# Reading a nanobody interface on a DIP1984 family protein

## The target surface

The target is a DIP1984 family protein from Gammaproteobacteria, and the sequence shown may be one domain of it. The binder, a nanobody, covers a surface made of helical stretches and the loops beside them. The helices offer a greasy patch of leucine, valine, isoleucine and phenylalanine, edged by asparagines. The loops are more polar and carry several aspartates, so the same surface has places for oily, hydrogen-bonding and positively charged side chains.

Target sequence: MKLPEALLLRSDQQKKIISLKQRINANVLVQDGDQPSEDPNELLKQVFSLIQEFQKLSYAIHETNALTKLNDGRSLLALLTLRDEFVEQHKTLTAAISNTSRESCLLYTS

A nanobody reaches its target mainly through three variable loops, CDR1, CDR2 and CDR3. The starting design has no confidently modelled pose on this surface.

Starting binder: QVQLVESGGGLVQAGGSLRLSCAASESIFSLAAVGWFRQAPGPEREFVATILILLGMTYYRNSVKGRFTISRDNAKNTVYLQMNNMKPEDTAVYYCAAQEELRRPRERYYDYWGQGTQVTVSS

Co-folded model of the target and the binder:
Amino acid sequence: MKLPEALLLRSDQQKKIISLKQRINANVLVQDGDQPSEDPNELLKQVFSLIQEFQKLSYAIHETNALTKLNDGRSLLALLTLRDEFVEQHKTLTAAISNTSRESCLLYTS
Amino acid sequence: QVQLVESGGGLVQAGGSLRLSCAASESIFSLAAVGWFRQAPGPEREFVATILILLGMTYYRNSVKGRFTISRDNAKNTVYLQMNNMKPEDTAVYYCAAQEELRRPRERYYDYWGQGTQVTVSS
Repeated sequence: MKLPEALLLRSDQQKKIISLKQRINANVLVQDGDQPSEDPNELLKQVFSLIQEFQKLSYAIHETNALTKLNDGRSLLALLTLRDEFVEQHKTLTAAISNTSRESCLLYTS
Repeated sequence: QVQLVESGGGLVQAGGSLRLSCAASESIFSLAAVGWFRQAPGPEREFVATILILLGMTYYRNSVKGRFTISRDNAKNTVYLQMNNMKPEDTAVYYCAAQEELRRPRERYYDYWGQGTQVTVSS
């Protein structure tokens, strides 16, 4: 996948994540006596999967951008900083997932 | 099997602040949501606030928006309710409650409950 296509896909994923969160709000806050039009647990699974795809794509984009500047000292510093930021984001997400039920890891098993 | 223990209740002057804590006996990441309900004199527990554990999305009763903030501390398996600008009508027993699966924030949809902590707001 070329960098311009990856940037467009990431933008699309962000819009979808925002839309899914709004749909979760609408279906969690349904009035007594009404049925939610969508299952909020299914929406939660979809948004979580999409966030994981977004983070993978974002890491690939940042890595590509950082590598185009390797001959500049600022570029090397930027690369080390980005790596450290992604490592911390991955640790946070992995800790959250690992603390969920083993059978419900990544919300695939409902 | 998850046990919830509230703390931080007490007496506060109107306009003051309190912070409630809800400590879970197991990792809160096994839960879809953790929230707070309150019971004033009267028959019903009313919803106050809830947080979706994995996404951090928060929901509030309209009368507490802007004054109360729910948050979580992953390392301590604890959910907090920061209550600012408190009013006499906030006087109630506050209960921590948790859902294994995400559902509407109604009393009957919460699976685990704490024993409650008294909050009293004097004028």

The poses and the effects on binding are all computed: sensible estimates from a structure prediction model, not laboratory measurements. Each trial changes the reference, which is the best design so far.

## CDR1 and the CDR2 loop

What happens when a greasy aromatic in the binder's CDR1 becomes a small acid, Phe29Asp? The mutation is predicted to be harmless, scoring level with the reference, which stays as it was. Neither version of residue 29 has a confident placement, so the contacts cannot say why the swap makes so little difference.

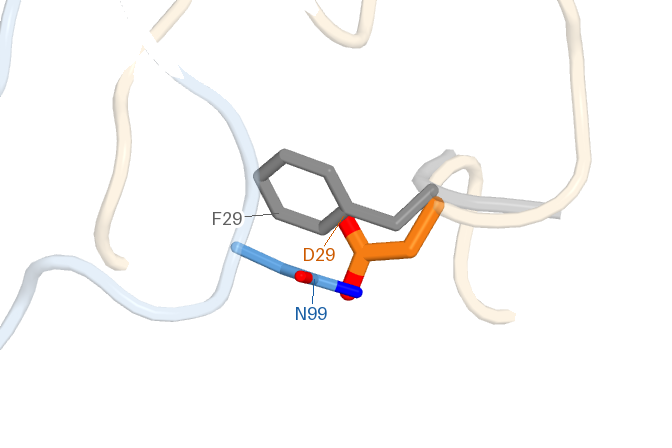
Phe29Asp in the binder, with the target's Asn99 and the old side chain in gray, the new one in orange and the target in blue. Each close-up shows one of several predicted models, with close polar atoms joined by dashes; some don't hold up in repeat predictions, and the text doesn't count them.

Next comes CDR2. Does trimming a leucine down to a methyl group, Leu54Ala, matter? By the model, this variant is about as likely to bind as the reference, and it is not carried forward. Again both versions lack a reliable pose. The result therefore says little about what a leucine here could do in a well-placed binder.

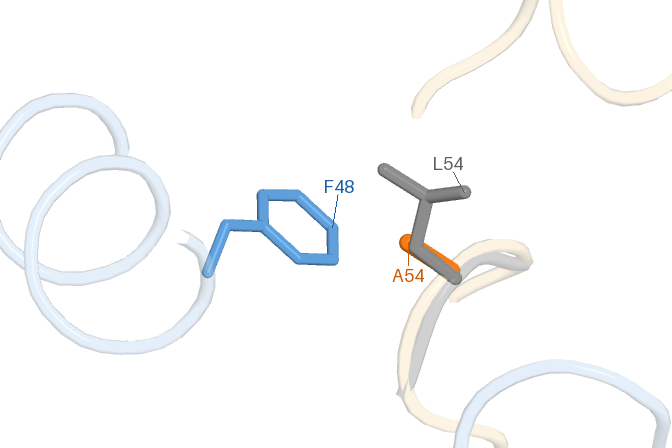
Leu54Ala in the binder's CDR2, with the target's Phe48.

Now two mutations arrive together: Leu55Ile in CDR2 and Arg106Ala in CDR3. How does the pair fare? It ranks far better than the reference and becomes the new one. Ile55 now nestles against the target's Leu44, Val47, Phe48 and Ile51, where Leu55 had no confident placement. Ala106 makes no steady contact with the target. A greasy side chain plausibly suits this greasy patch, but leucine is greasy too, and the trial cannot divide the gain between the two mutations.

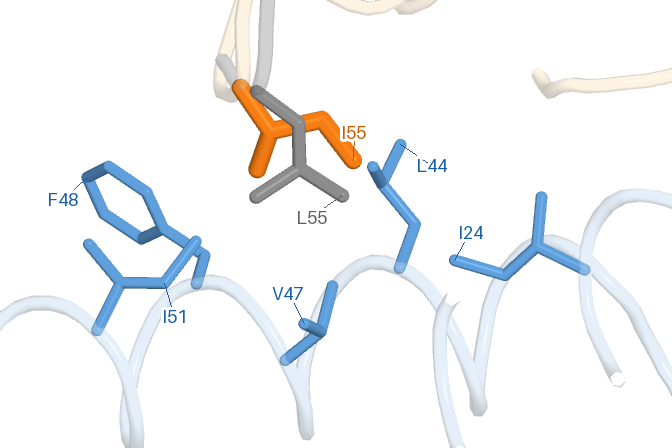
Leu55Ile in the binder's CDR2, with the target's Ile24, Leu44, Val47, Phe48 and Ile51.

## CDR3 beside the target's loop

With Ile55 and Ala106 in place, what does exchanging a long positive side chain for a long greasy one do, in Arg104Met? The mutation is predicted to stabilize the complex, a plain improvement, and Met104 joins the reference. Arg104 rests on the target's Val30. Met104 keeps that contact and adds Gln31 and Asp32 as the pose shifts. The likely reason is that an uncharged, oily side chain sits more comfortably against Val30.

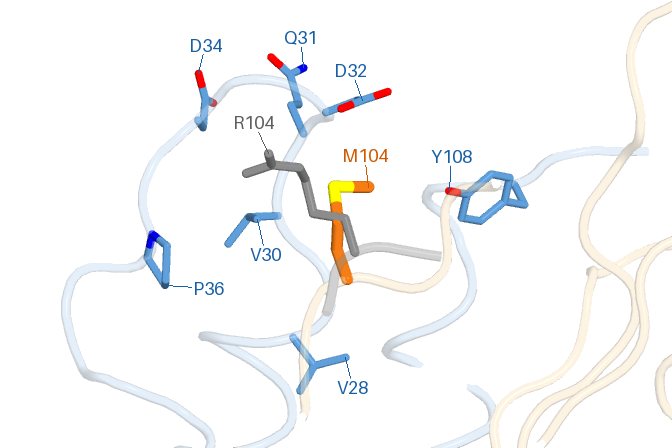
Arg104Met in the binder's CDR3, with the target's Val28, Val30, Gln31, Asp32, Asp34, Pro36 and Tyr108.

## CDR2 between patch and asparagine

Two neighbors in CDR2 change at once: Thr58Ala and Tyr59Gln. Can the binder spare them? The pair scores far below the reference and is set aside. Tyr59 hydrogen-bonds to the target's Asn25 and also lies against Asn25, Val28 and Leu29. Gln59 retains the hydrogen bond but loses the packing. Thr58 has only a slight contact with the target's Ser101, and Ala58 has none that lasts. Losing the aromatic surface is a probable cause, though the two mutations are not separated here.

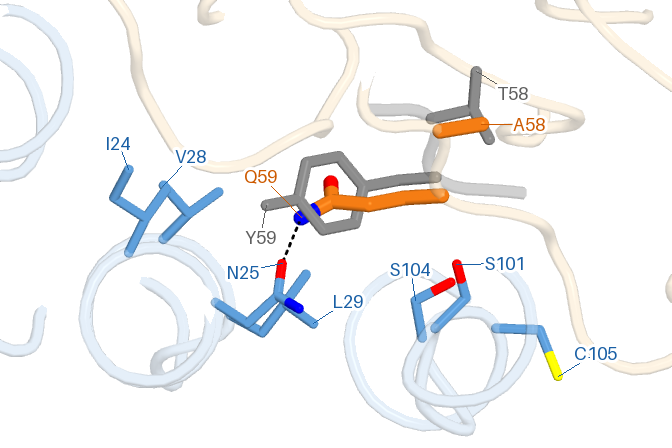
Tyr59Gln and Thr58Ala in the binder, with the target's Ile24, Asn25, Val28, Leu29, Ser101, Ser104 and Cys105.

What if Leu54 loses its whole side chain while its neighbor gains an aromatic ring, as Leu54Gly with Ile55Phe? Together the mutations are predicted to destabilize the complex strongly, and the reference stands. Before the change, Leu54 touches the target's Leu44 and Phe48, and Ile55 covers Leu44, Val47, Phe48 and Ile51. Afterwards neither position has a confident pose. Glycine offers no greasy side chain and phenylalanine is bulkier than isoleucine. Either could be at fault, and the trial does not say which.

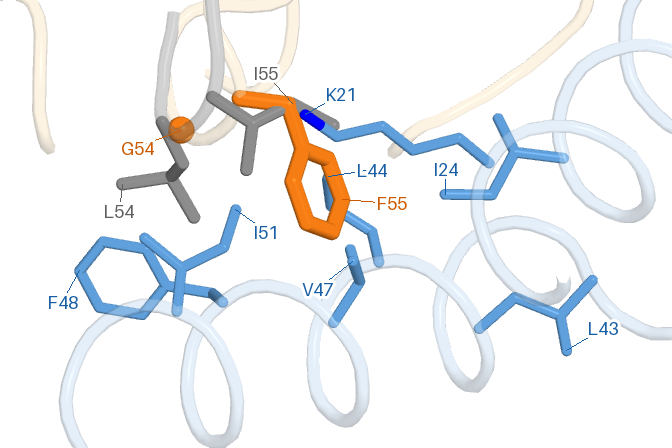
Ile55Phe and Leu54Gly in the binder, with the target's Lys21, Ile24, Leu43, Leu44, Val47, Phe48 and Ile51.

Position 59 returns, this time alone. Is a greasy side chain without a ring or hydroxyl, Tyr59Ile, a fair replacement? It ranks worse than the reference and is not kept. Ile59 still packs against the target's Val28 and Leu29, but the hydrogen bond and packing to Asn25 are gone. Nearby, binder residues Met57 and Pro105 pick up contacts while Leu54 lets go of Leu44. Greasiness alone seems insufficient here; tyrosine brings both a ring and a polar group.

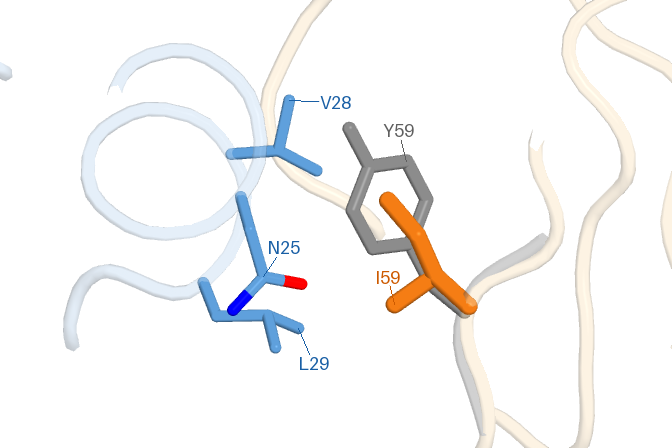
Tyr59Ile in the binder's CDR2, with the target's Asn25, Val28 and Leu29.

## CDR3 along the helix

Proline is compact and rigid. What follows when the one in CDR3 becomes leucine, Pro105Leu? The variant is much more likely to bind, by the model, and Leu105 is carried forward. Pro105 packs on the target's Leu29. Leu105 instead packs on Val28 and forms a backbone-to-backbone hydrogen bond with it. The pose shifts too: binder residues Glu101 and Leu102 gain packing on Asn41, and Met104 trades Gln31 and Asp32 for Pro36. Leucine's larger greasy side chain plausibly suits Val28.

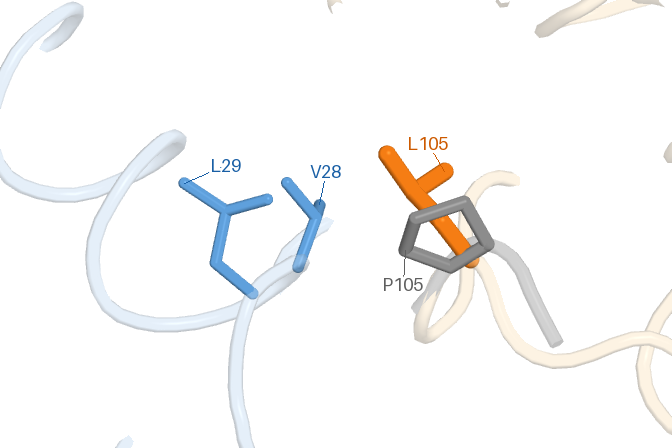
Pro105Leu in the binder's CDR3, with the target's Val28 and Leu29.

Would a shorter acid and a small polar residue do instead, as Glu101Asp with Leu105Ser? This pair is predicted to be very harmful, so the reference keeps both original residues. Asp101 still packs on the target's Asn41, as Glu101 does. Ser105 keeps the backbone hydrogen bond with Val28 but loses the side-chain packing. That lost greasy contact is the clearest difference, although the shared trial leaves some doubt.

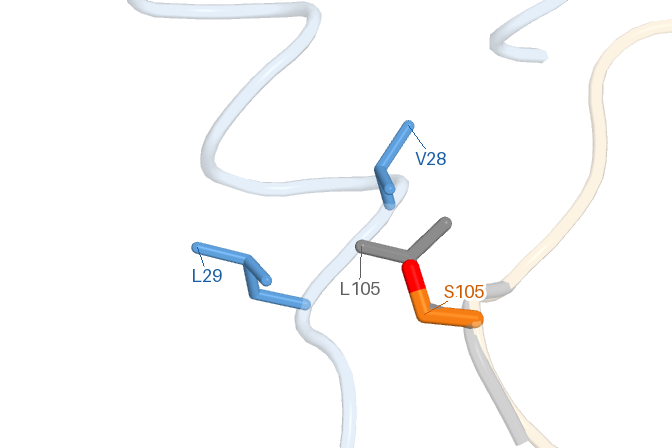
Leu105Ser in the binder's CDR3, with the target's Val28 and Leu29.

Leucine and isoleucine have the same atoms, branched differently. Does Leu102Ile in CDR3 make any difference? It scores far below the reference and is rejected. Leu102 packs on the target's Val28, Pro40, Asn41 and Leu44, and its backbone hydrogen-bonds to Asn41. Ile102 keeps that hydrogen bond but packs only on Pro40 and Leu44. Glu101's packing on Asn41 and Leu105's hydrogen bond with Val28 also disappear. Since both side chains are greasy, shape is the likelier issue.

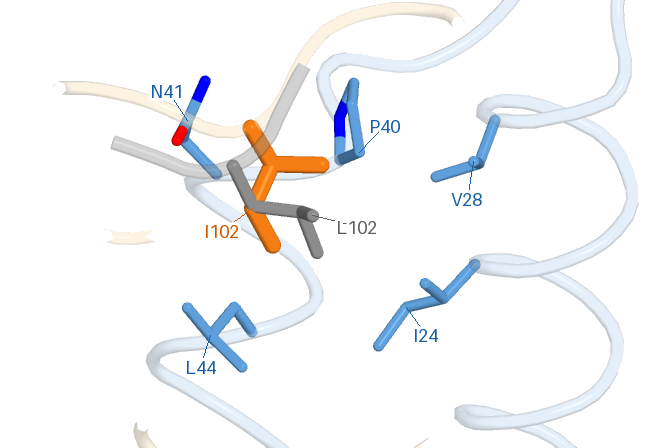
Leu102Ile in the binder's CDR3, with the target's Ile24, Val28, Pro40, Asn41 and Leu44.

## Across the three loops

Can two tyrosines give way to polar residues, Tyr59Lys in CDR2 and Tyr109Asn in CDR3? The double mutant ranks far worse, and the reference is unchanged. Lys59 keeps a hydrogen bond to the target's Asn25 but not the packing on Asn25, Val28 and Leu29. Tyr109 only grazes Asp32, and Asn109 has no steady contact. Lysine's lack of an aromatic ring is a reasonable suspect, but Tyr109Asn may contribute.

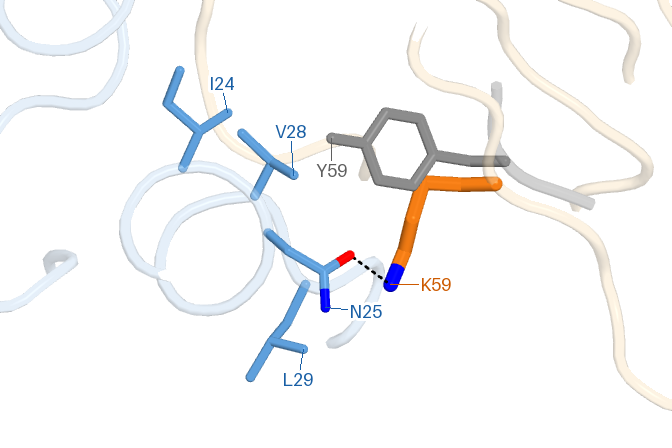
Tyr59Lys in the binder's CDR2, with the target's Ile24, Asn25, Val28 and Leu29.

What does adding a polar side chain to a bare position in CDR2 achieve, with Gly56Asn? Nothing noticeable: it is predicted to be harmless, about equal to the reference, and is not adopted. Gly56 lightly meets the target's Ser104, and Asn56 makes no steady contact. There is little contact to lose, which may be why the change costs so little.

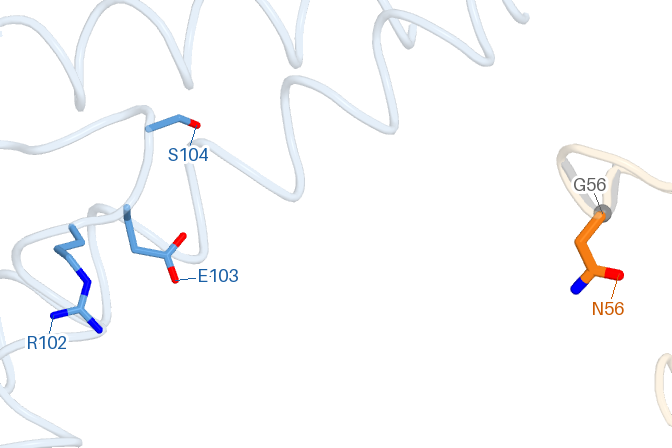
Gly56Asn in the binder's CDR2, with the target's Arg102, Glu103 and Ser104.

Could a polar ring serve better than methionine in CDR3, as Met104His? The model finds it less likely to bind than the reference, so Met104 remains. His104 hydrogen-bonds to the backbone of the target's Val28 and Val30 and packs on Val28, Val30 and Asp32, while Met104 packs on Val30 and Pro36. Those gains come with losses elsewhere, including Leu105's hydrogen bond with Val28 and Ala106's packing on Asp32. The contacts alone do not settle why the balance is unfavorable.

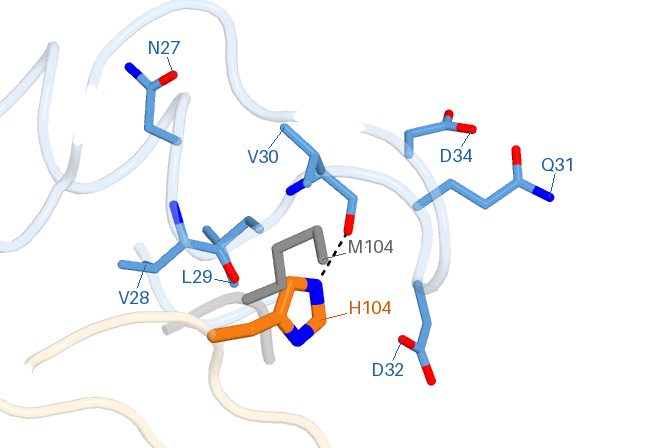
Met104His in the binder's CDR3, with the target's Asn27, Val28, Leu29, Val30, Gln31, Asp32 and Asp34.

Take Tyr109 by itself: does a greasy replacement, Tyr109Leu, change the result? It scores on a par with the reference, which is retained. The tyrosine's faint contact with the target's Asp32 vanishes and no steady one replaces it. This side chain appears to matter little to the modelled interface, at least when leucine takes its place.

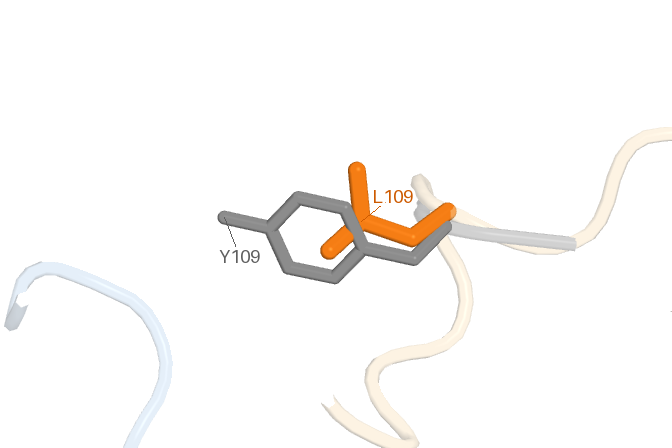
Tyr109Leu in the binder's CDR3, where no target residue is close enough to be drawn.

What about a positive charge in CDR2, through Ile53Lys? It is predicted to destabilize the complex, and Ile53 stays. The isoleucine has no steady contact with the target; the lysine just reaches Leu44. A charged side chain is a poor match for a greasy leucine, which may explain part of the loss.

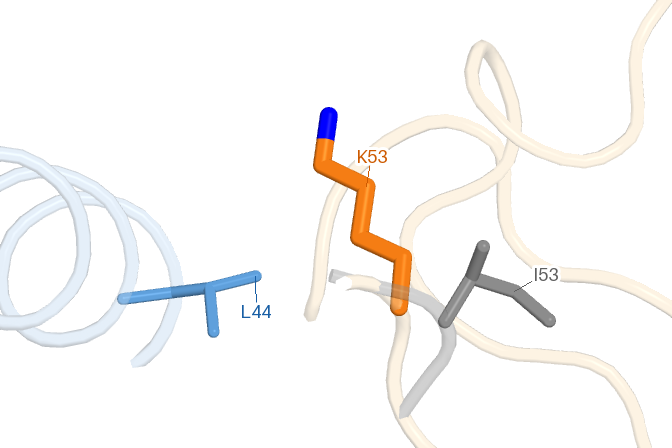
Ile53Lys in the binder's CDR2, with the target's Leu44.

Two greasy-for-greasy swaps come as a pair: Phe29Leu in CDR1 and Leu105Phe in CDR3. Do they shift the ranking? Hardly at all; the variant is roughly even with the reference and is not carried forward. Leu29 loses Phe29's packing on the target's Ser98. Phe105 still packs on Val28 but lacks the backbone hydrogen bond. Keeping a greasy contact at Val28 may help to hold the score, though a pair could also hide opposing effects.

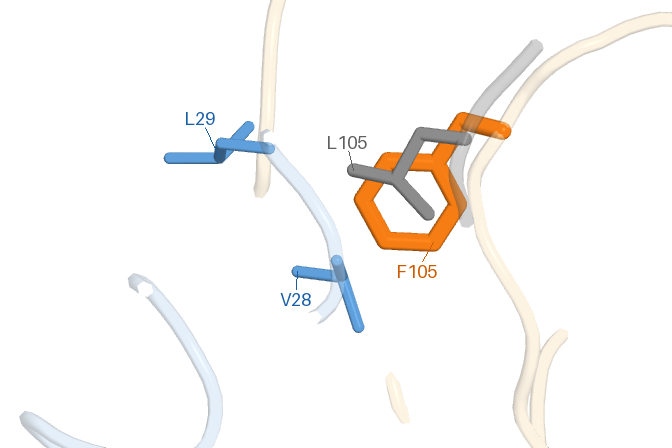
Leu105Phe in the binder's CDR3, with the target's Val28 and Leu29.

Finally for CDR1, how does a polar ring do in Phe29His? The mutation makes no real difference in the ranking, and the reference stands. His29 loses the steady packing on the target's Ser98. That lone contact with a small polar residue seems to be worth little.

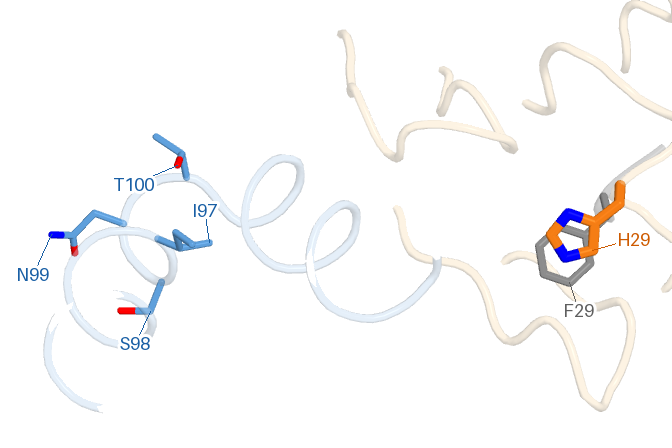
Phe29His in the binder's CDR1, with the target's Ile97, Ser98, Asn99 and Thr100.

The overall best is therefore the reference carrying Leu55Ile, Arg106Ala, Arg104Met and Pro105Leu, which ranks far better than the starting design and has a confident modelled interface.

Final binder: QVQLVESGGGLVQAGGSLRLSCAASESIFSLAAVGWFRQAPGPEREFVATILILIGMTYYRNSVKGRFTISRDNAKNTVYLQMNNMKPEDTAVYYCAAQEELRMLAERYYDYWGQGTQVTVSS

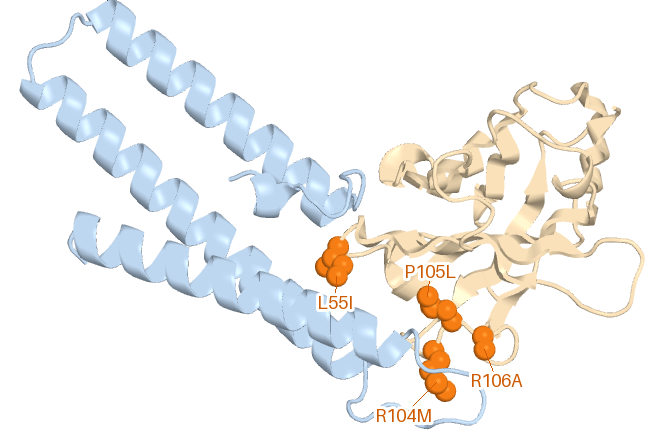
The whole final complex, with the target in pale blue, the binder in pale orange and the side chains that differ from the start as orange spheres.

## What this target wants from a binder

The predictions favor greasy CDR2 side chains facing the target's Leu44, Val47, Phe48 and Ile51. Ile55 fills that role, with Leu54 beside it, though their separate worth is unproven because the telling trials changed two residues at once. At position 59 they favor tyrosine, which both packs and hydrogen-bonds near Asn25; isoleucine, alone, does worse, and glutamine and lysine fall far behind in paired trials.

In CDR3, they favor leucine at 102, where even isoleucine is costly, and methionine at 104 over arginine or histidine. Position 105 favors a sizeable greasy side chain against Val28: leucine clearly beats proline, phenylalanine holds level in a pair, and serine fares badly in another. Arg103 and Arg108 form modelled salt bridges with the target's Asp39 and Asp32. Opposite charges make them sensible to keep, but no trial tests them.

Positions 29, 56 and 109 look more tolerant, with the caution that asparagine at 109 appears only in a failing pair. What the predictions advise against is lysine at 53, near the greasy patch, and giving up Tyr59's packing to keep its hydrogen bond alone.